# Reading a minibinder's interface with a Spiroplasma phosphatase-domain protein

The target is a Spiroplasma protein containing a tyrosine-specific protein phosphatase domain. Its binding site spans strands, neighboring helices and loops, where a 63-residue minibinder rests a strand and two helices.

Target: MSRNSDSLIDINAAEELDQSSDLSQQKLFMNPIKTEENVQYFSFPFPDFIFTDQKINIQQIKEILKLLDYYINLKDENVYLHCVQGINRSASVAFMFCVINNIVDNNNFETAFTAFKTIYPEIEPTPGWELFLKKRFPYKNLVS

Starting binder: MDYHIFSIPINIKNPKKLEKSSERVTKIRERRAKKKKSPVLAKNAKEFKKRSKELIKRLKKLQ

The predicted pose of the binder on its target:
Amino acid sequence: MSRNSDSLIDINAAEELDQSSDLSQQKLFMNPIKTEENVQYFSFPFPDFIFTDQKINIQQIKEILKLLDYYINLKDENVYLHCVQGINRSASVAFMFCVINNIVDNNNFETAFTAFKTIYPEIEPTPGWELFLKKRFPYKNLVS
Amino acid sequence: MDYHIFSIPINIKNPKKLEKSSERVTKIRERRAKKKKSPVLAKNAKEFKKRSKELIKRLKKLQ
């Protein structure tokens, strides 16, 4: 009956992969930057190797987390979240999403991170991202 | 320049639905690698397939 289950959601978290400026940038929440072959593409250009959490745009974190909630929890769709290597930026966003949704033990950062690492052992945040993750735990103020 | 791009499949609530979707994404990536004759894209498709299966297995243990 439903043939529309073929759609896919692709979310880029890497600033070096961002094509928004090449596609006449329009910053509208919940609008993909392009749609090709039934894949909706979204882009959140985050920096990779940083030493301070202040380089991470908090509004963009709130928006990527809201987008994940919409497509995963409300629409029950699969989302493919990536950066370049899948170890820092996209992995950190995925970790935050898992904490928010109680998929990992959220008593404290160390317990939650250890639990997430059993699911996704590739995660290895750079110093600025790790500081952000520790400082903002358990991320309640990043969701509305 | 070709980048090594790894995608994290995220549907943690329903691992069975994630299996079906990951198989579909694997086939799409394999087809694109063949069309472009790109060894990098072929390697990425193999890694996605492997990492997706391992991730789904771990997610099933949580439920």
């Amino acid at each position: 009956m439903s043939r529309n289950s073929d759609s896919l959601i692709d979310i880029n978290a890497a600033e070096e992969l961002d094509q928004s400026s090449d596609l006449s940038q329009q910053k509208l929440f919940m609008n993909p930057i392009k749609t090709e072959e039934n894949v909706q593409y979204f882009s959140f250009p985050f920096p990779d190797f940083i030493f301070t959490d202040q380089k991470i745009n908090i509004q963009q974190i709130k928006e990527i987390l809201k987008l994940l909630d919409y497509y995963i929890n409300l629409k029950d769709e699969n989302v493919y979240l990536h950066c370049v290597q899948g170890i820092n930026r996209s992995a950190s966003v995925a970790f935050m999403f898992c904490v928010i949704n109680n998929i990992v033990d959220n008593n404290n950062f160390e317990t939650a991170f250890t639990a997430f690492k059993t699911i996704y052992p590739e995660i290895e945040p750079t110093p600025g991202w790790e500081l952000f993750l520790k400082k903002r735990f358990p991320y309640k103020n990043l969701v509305s | 320049m070709d980048y090594h791009i790894f995608s994290i499949p995220i549907n943690i609530k329903n691992p069975k639905k994630l299996e079906k979707s990951s198989e579909r994404v694997t086939k799409i990536r394999e087809r694109r690698a063949k069309k472009k004759k790109s060894p990098v894209l072929a390697k990425n498709a193999k890694e996605f397939k492997k990492r997706s299966k391992e991730l789904i297995k771990r997610l099933k243990k949580l439920q």

All structures and effects here are computed, with no experimental confirmation. Each mutant is compared with the baseline, the best design so far. Substitutions are always in the binder, and the target's residues are marked as such.

## 1. Positions 24 and 48

Q: How does p.Arg24Phe + p.Phe48Tyr compare with the baseline in affinity?

A: It is predicted to fall short. In the baseline, first-helix Arg24 hydrogen-bonds to the backbone of target Asp6, and second-helix Phe48 lies against target Tyr80. The mutant cannot be placed reliably, so neither substitution can be singled out.

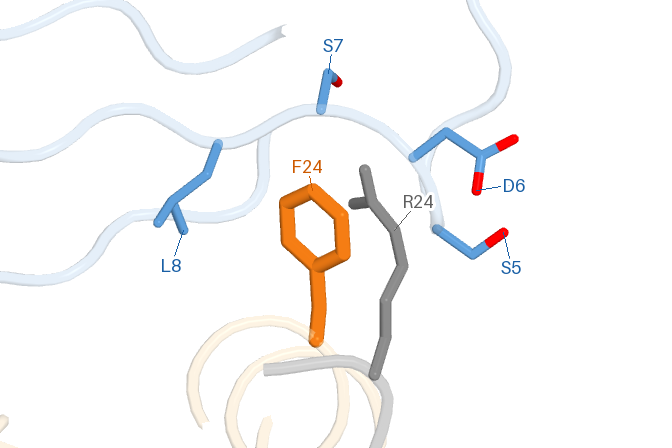
Position 24 in p.Arg24Phe near target Asp6 and Leu8, with the old side chain gray, the new one orange and target residues blue. The close-ups each come from a single predicted structure, whose polar contacts are dashed; some don't hold up in repeat predictions, and the text doesn't count them.

## 2. Position 6

Q: With p.Phe6Leu alone, would binding remain the same?

A: Yes, roughly, in the prediction, and the baseline stays. Leucine keeps this loop's backbone hydrogen bond to target Val84 and adds contact with target Gln85, to no clear benefit.

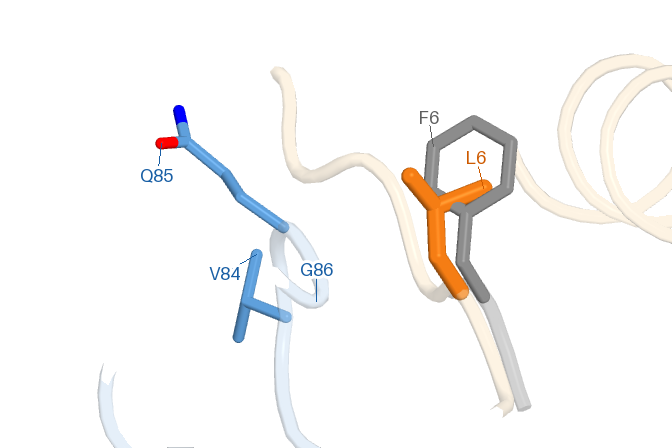
The p.Phe6Leu substitution beside target Val84 and Gln85.

## 3. Position 6

Q: Might p.Phe6Tyr bind more poorly?

A: No; similar binding is expected, and Phe6 stays. Tyrosine makes the same contacts as leucine, suggesting that in this setting the backbone bond matters more than the side chain.

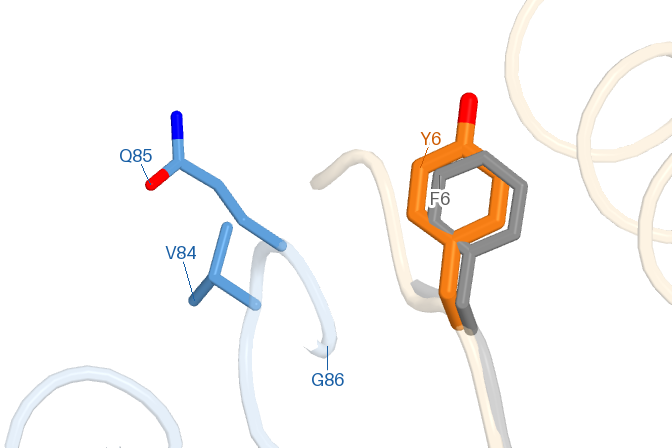
The p.Phe6Tyr substitution beside target Val84 and Gln85.

## 4. Position 1

Q: What happens when the binder carries p.Met1Gln?

A: Predicted binding improves, making this the baseline. Neither terminal residue touches the target steadily, so local contacts offer no explanation. Elsewhere, binder Ile12 gains contact with target Asn101, and binder Arg32 hydrogen-bonds to target Tyr41.

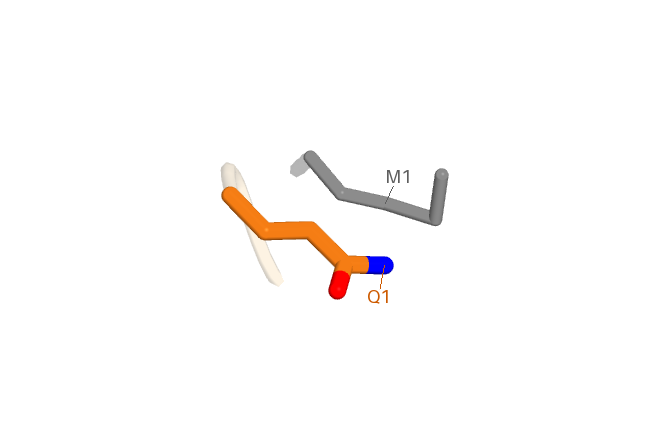
The p.Met1Gln substitution, with no target residue close enough to draw.

## 5. Position 11

Q: Should p.Asn11Thr be carried forward?

A: No; it seems to undermine predicted binding severely. Asn11, just beyond the binder's strand, hydrogen-bonds to target Asn78, while the mutant has no dependable placement. Shorter, branched threonine may be unable to reproduce that amide's geometry.

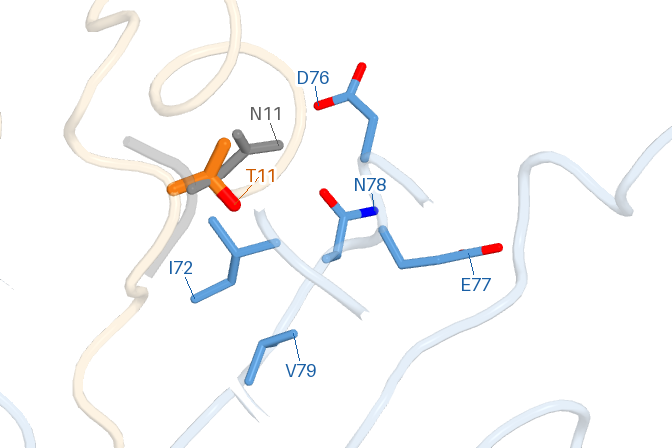
The p.Asn11Thr substitution near target Asp76, Glu77 and Asn78.

## 6. Position 10

Q: Does p.Ile10Leu improve complementarity?

A: Yes, modelled binding improves, and leucine joins the baseline. This strand residue keeps its backbone bond to target Val79 and its packing against target Leu81, but trades target Ile72 and Phe97 for Ala94. Branching farther from the backbone may fit this hydrophobic pocket better.

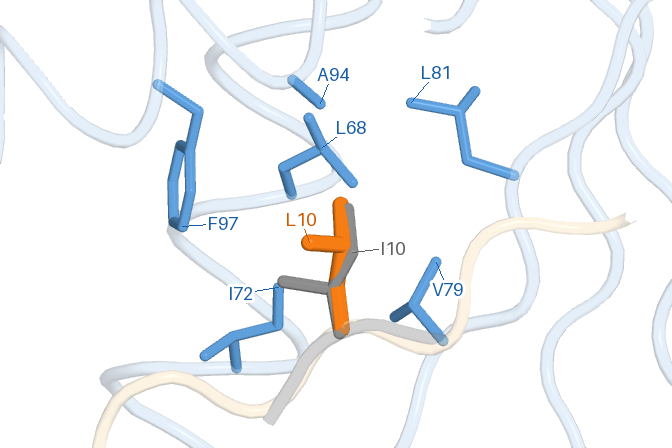
The p.Ile10Leu substitution among target Ile72, Leu81, Ala94 and Phe97.

## 7. Position 9

Q: Where does p.Pro9Lys stand against the baseline?

A: Far below it in predicted affinity, so it is dropped. Pro9 sits in the strand against target Tyr80; with lysine, no trustworthy arrangement emerges. A flexible, charged chain plausibly replaces neither the ring's packing nor its restraint on the backbone.

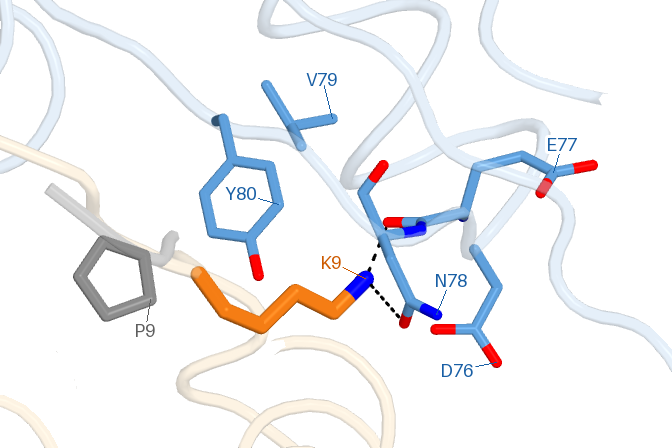
The p.Pro9Lys substitution near target Val79 and Tyr80.

## 8. Positions 6 and 7

Q: Would p.Phe6Val + p.Ser7Pro leave binding unchanged?

A: No, it is predicted to increase, and both enter the baseline. Valine keeps the backbone bond to target Val84 but gives up the contact Phe6 now makes with target Tyr120. Proline packs against target Tyr80, which serine only grazed, and may stiffen the loop. This mutant cannot divide the credit.

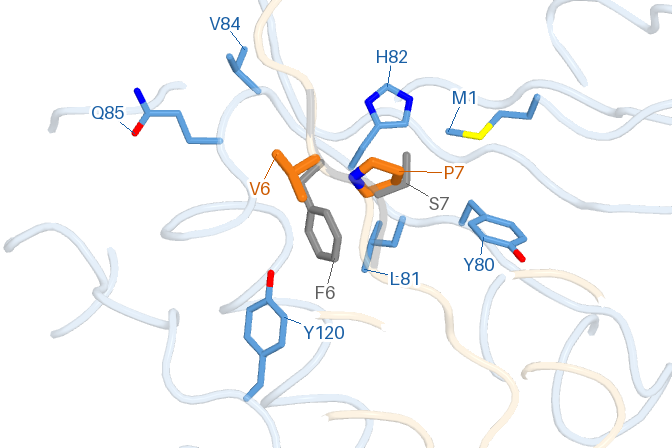
The p.Phe6Val + p.Ser7Pro pair near target Tyr80, Val84 and Tyr120.

## 9. Position 29

Q: Might p.Arg29Met weaken binding?

A: No; it is expected to bind better and becomes the baseline. Arginine, on the first helix, has no steady partner, whereas methionine rests on target Phe29. Binder Pro7 also reaches that ring, suggesting a small hydrophobic cluster.

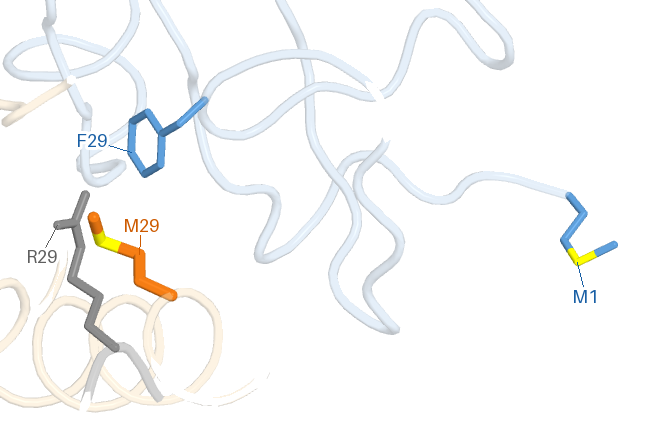
The p.Arg29Met substitution beside target Phe29.

## 10. Position 17

Q: What does p.Lys17Tyr do to binding?

A: Predicted binding deteriorates sharply, so lysine stays. From the first helix, Lys17 forms a salt bridge with target Asp76 and hydrogen-bonds to its backbone. Tyrosine only brushes this loop, and its uncharged ring probably cannot substitute for the ammonium group.

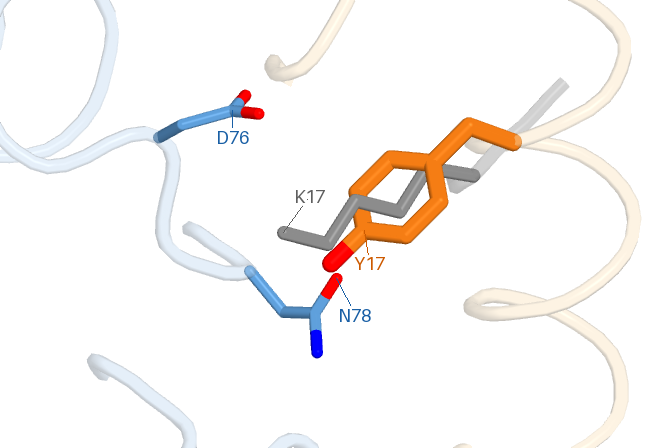
The p.Lys17Tyr substitution near target Asp76 and Asn78.

## 11. Position 2

Q: Is p.Asp2Glu worth keeping?

A: It is optional, as predicted binding seems unaffected, and the baseline retains aspartate. Both side chains are acidic, and neither has a lasting contact with the target.

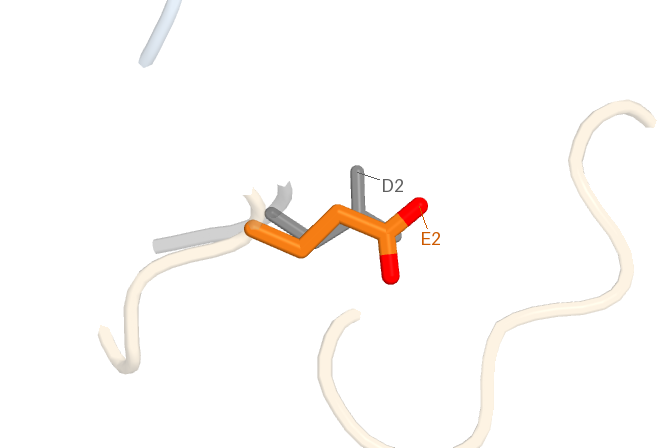
The p.Asp2Glu substitution, with no target residue close enough to draw.

## 12. Position 51

Q: Does p.Arg51His make a better fit?

A: No, modelled binding worsens, and arginine stays. Reaching from the second helix, Arg51 hydrogen-bonds to target Tyr120 and the backbone of target Gln85, and lies against target Glu122. Histidine scarcely meets the glutamate and loses both bonds, probably for lack of reach.

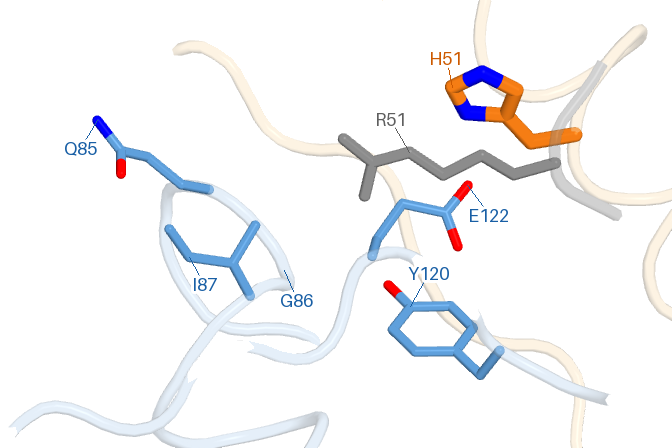
The p.Arg51His substitution near target Gln85, Tyr120 and Glu122.

## 13. Position 9

Q: How does p.Pro9Ala measure up?

A: Its predicted affinity falls far short, so proline remains. Alanine still touches target Tyr80, although binder Pro7 and Val25 lose target Phe29. Taken with lysine, this suggests that proline's shape and backbone restraint matter beyond simple contact.

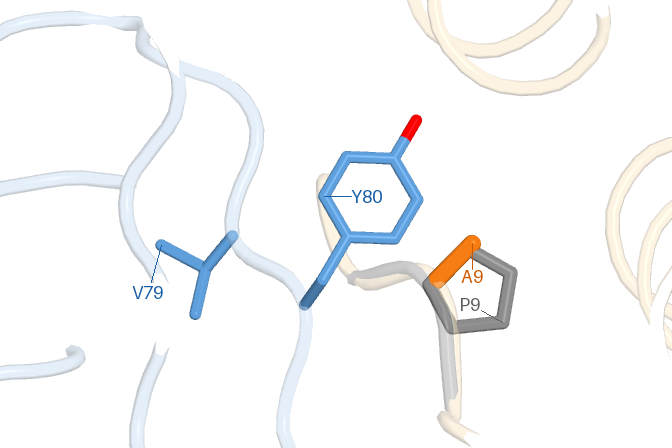
The p.Pro9Ala substitution beside target Val79 and Tyr80.

## 14. Position 5

Q: If p.Ile5Thr were the only difference, would binding hold?

A: Yes, it is predicted to stay about level, and the baseline keeps isoleucine. Ile5, in the loop, touches target Leu17, Phe29, Met30 and His82; smaller, polar threonine retains only the histidine. The contacts do not explain why that loss costs so little.

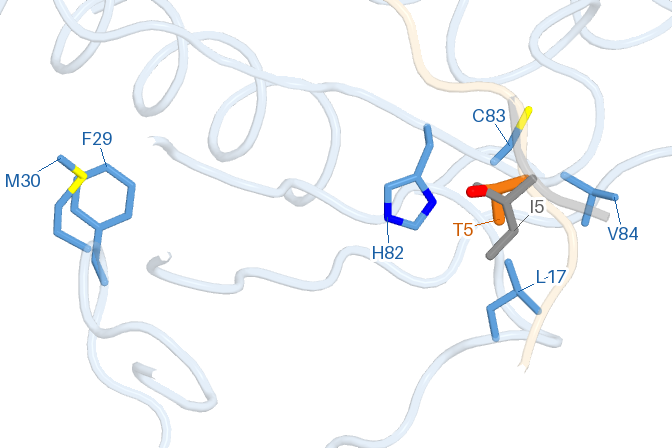
The p.Ile5Thr substitution near target Leu17, Phe29, Met30 and His82.

## 15. Positions 3 and 12

Q: Might p.Tyr3Phe + p.Ile12Gly bind more poorly?

A: Yes, poorer binding is expected, and neither is kept. Phe3 retains target Leu17 but loses target Met30. Glycine abandons the packing of Ile12 against target Phe97, Asn101 and Ile103. Emptying that largely hydrophobic patch is a plausible cause, but neither loop substitution is tested alone.

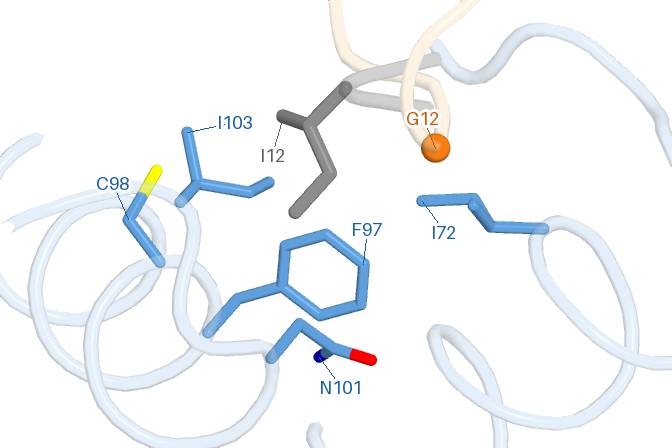
Position 12 in p.Ile12Gly near target Phe97, Asn101 and Ile103.

## 16. Positions 1 and 11

Q: What follows from p.Gln1Leu + p.Asn11Gln?

A: Predicted binding drops steeply, and the baseline stands. Leu1 gains contacts with target Asp10 and Tyr41. Gln11 keeps a hydrogen bond to target Asp76 but exchanges target Asn78 for the backbone of target Glu77. As with threonine, asparagine's exact reach may be missed, though Leu1 could share the blame.

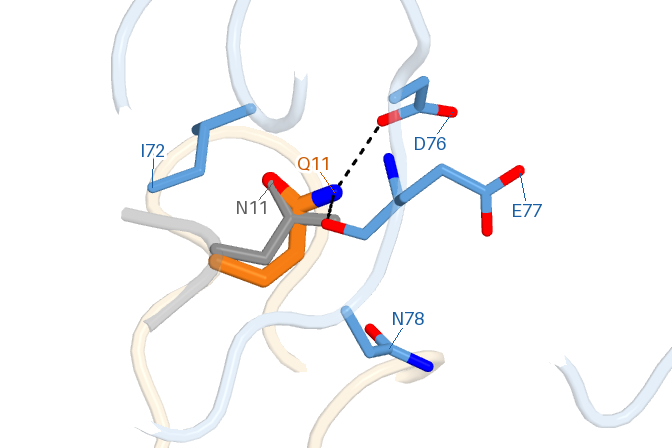
Position 11 in p.Asn11Gln near target Asp76, Glu77 and Asn78.

## 17. Position 6

Q: Should p.Val6Phe be adopted?

A: No; it appears to damage predicted binding greatly. Phenylalanine keeps the backbone bond to target Val84 and regains target Tyr120, but binder Pro7 and Val25 lose target Phe29. Large residues were interchangeable here beside Ser7, so the preference for valine may depend on Pro7 or other later changes.

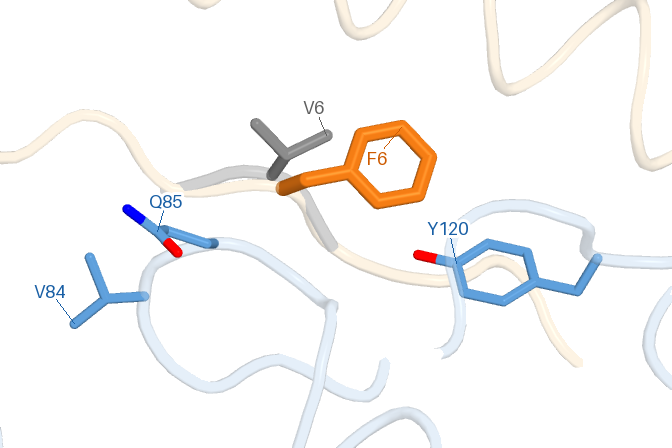
The p.Val6Phe substitution near target Val84, Gln85 and Tyr120.

## What the target wants

The best design is mutant 9, carrying p.Met1Gln + p.Phe6Val + p.Ser7Pro + p.Ile10Leu + p.Arg29Met. It has a confidently modelled interface and is predicted to bind far better than the start.

Final binder: QDYHIVPIPLNIKNPKKLEKSSERVTKIMERRAKKKKSPVLAKNAKEFKKRSKELIKRLKKLQ

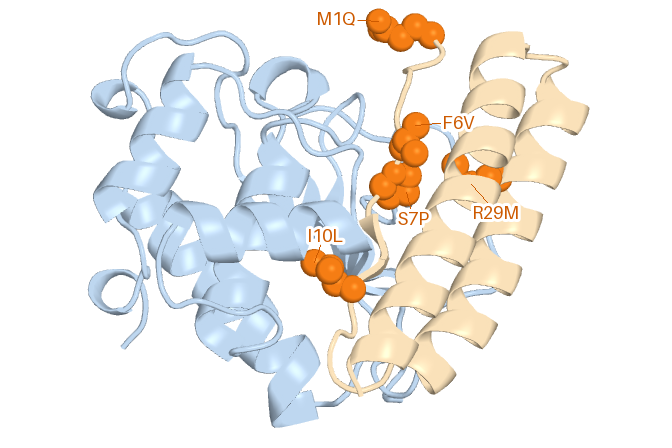
The final complex, with the target pale blue, the binder pale orange and side chains that differ from the start as orange spheres.

The predictions favor a binder whose positions 6, 8 and 10 make backbone hydrogen bonds with target Val84, Leu81 and Val79. Along this stretch they prefer compact Val6 paired with Pro7, proline at 9 against target Tyr80, and leucine at 10 in the hydrophobic pocket. Nonpolar Met29 suits target Phe29, and a hydrophobic side chain at 12 probably helps near target Phe97.

At the polar contacts, they favor the short amide of Asn11 by target Asn78, positive Lys17 by target Asp76, and long Arg51 by target Tyr120 and Glu122. Binder Leu55, Leu59 and Leu62 cover target Ile119, though their contribution is untested.

Positions 2 and 5 tolerate the substitutions tried, and the benefit of Gln1 remains unexplained. The predictions argue against replacing Pro9 or Asn11, removing the charge at 17, shortening Arg51, or restoring phenylalanine at 6 beside Pro7.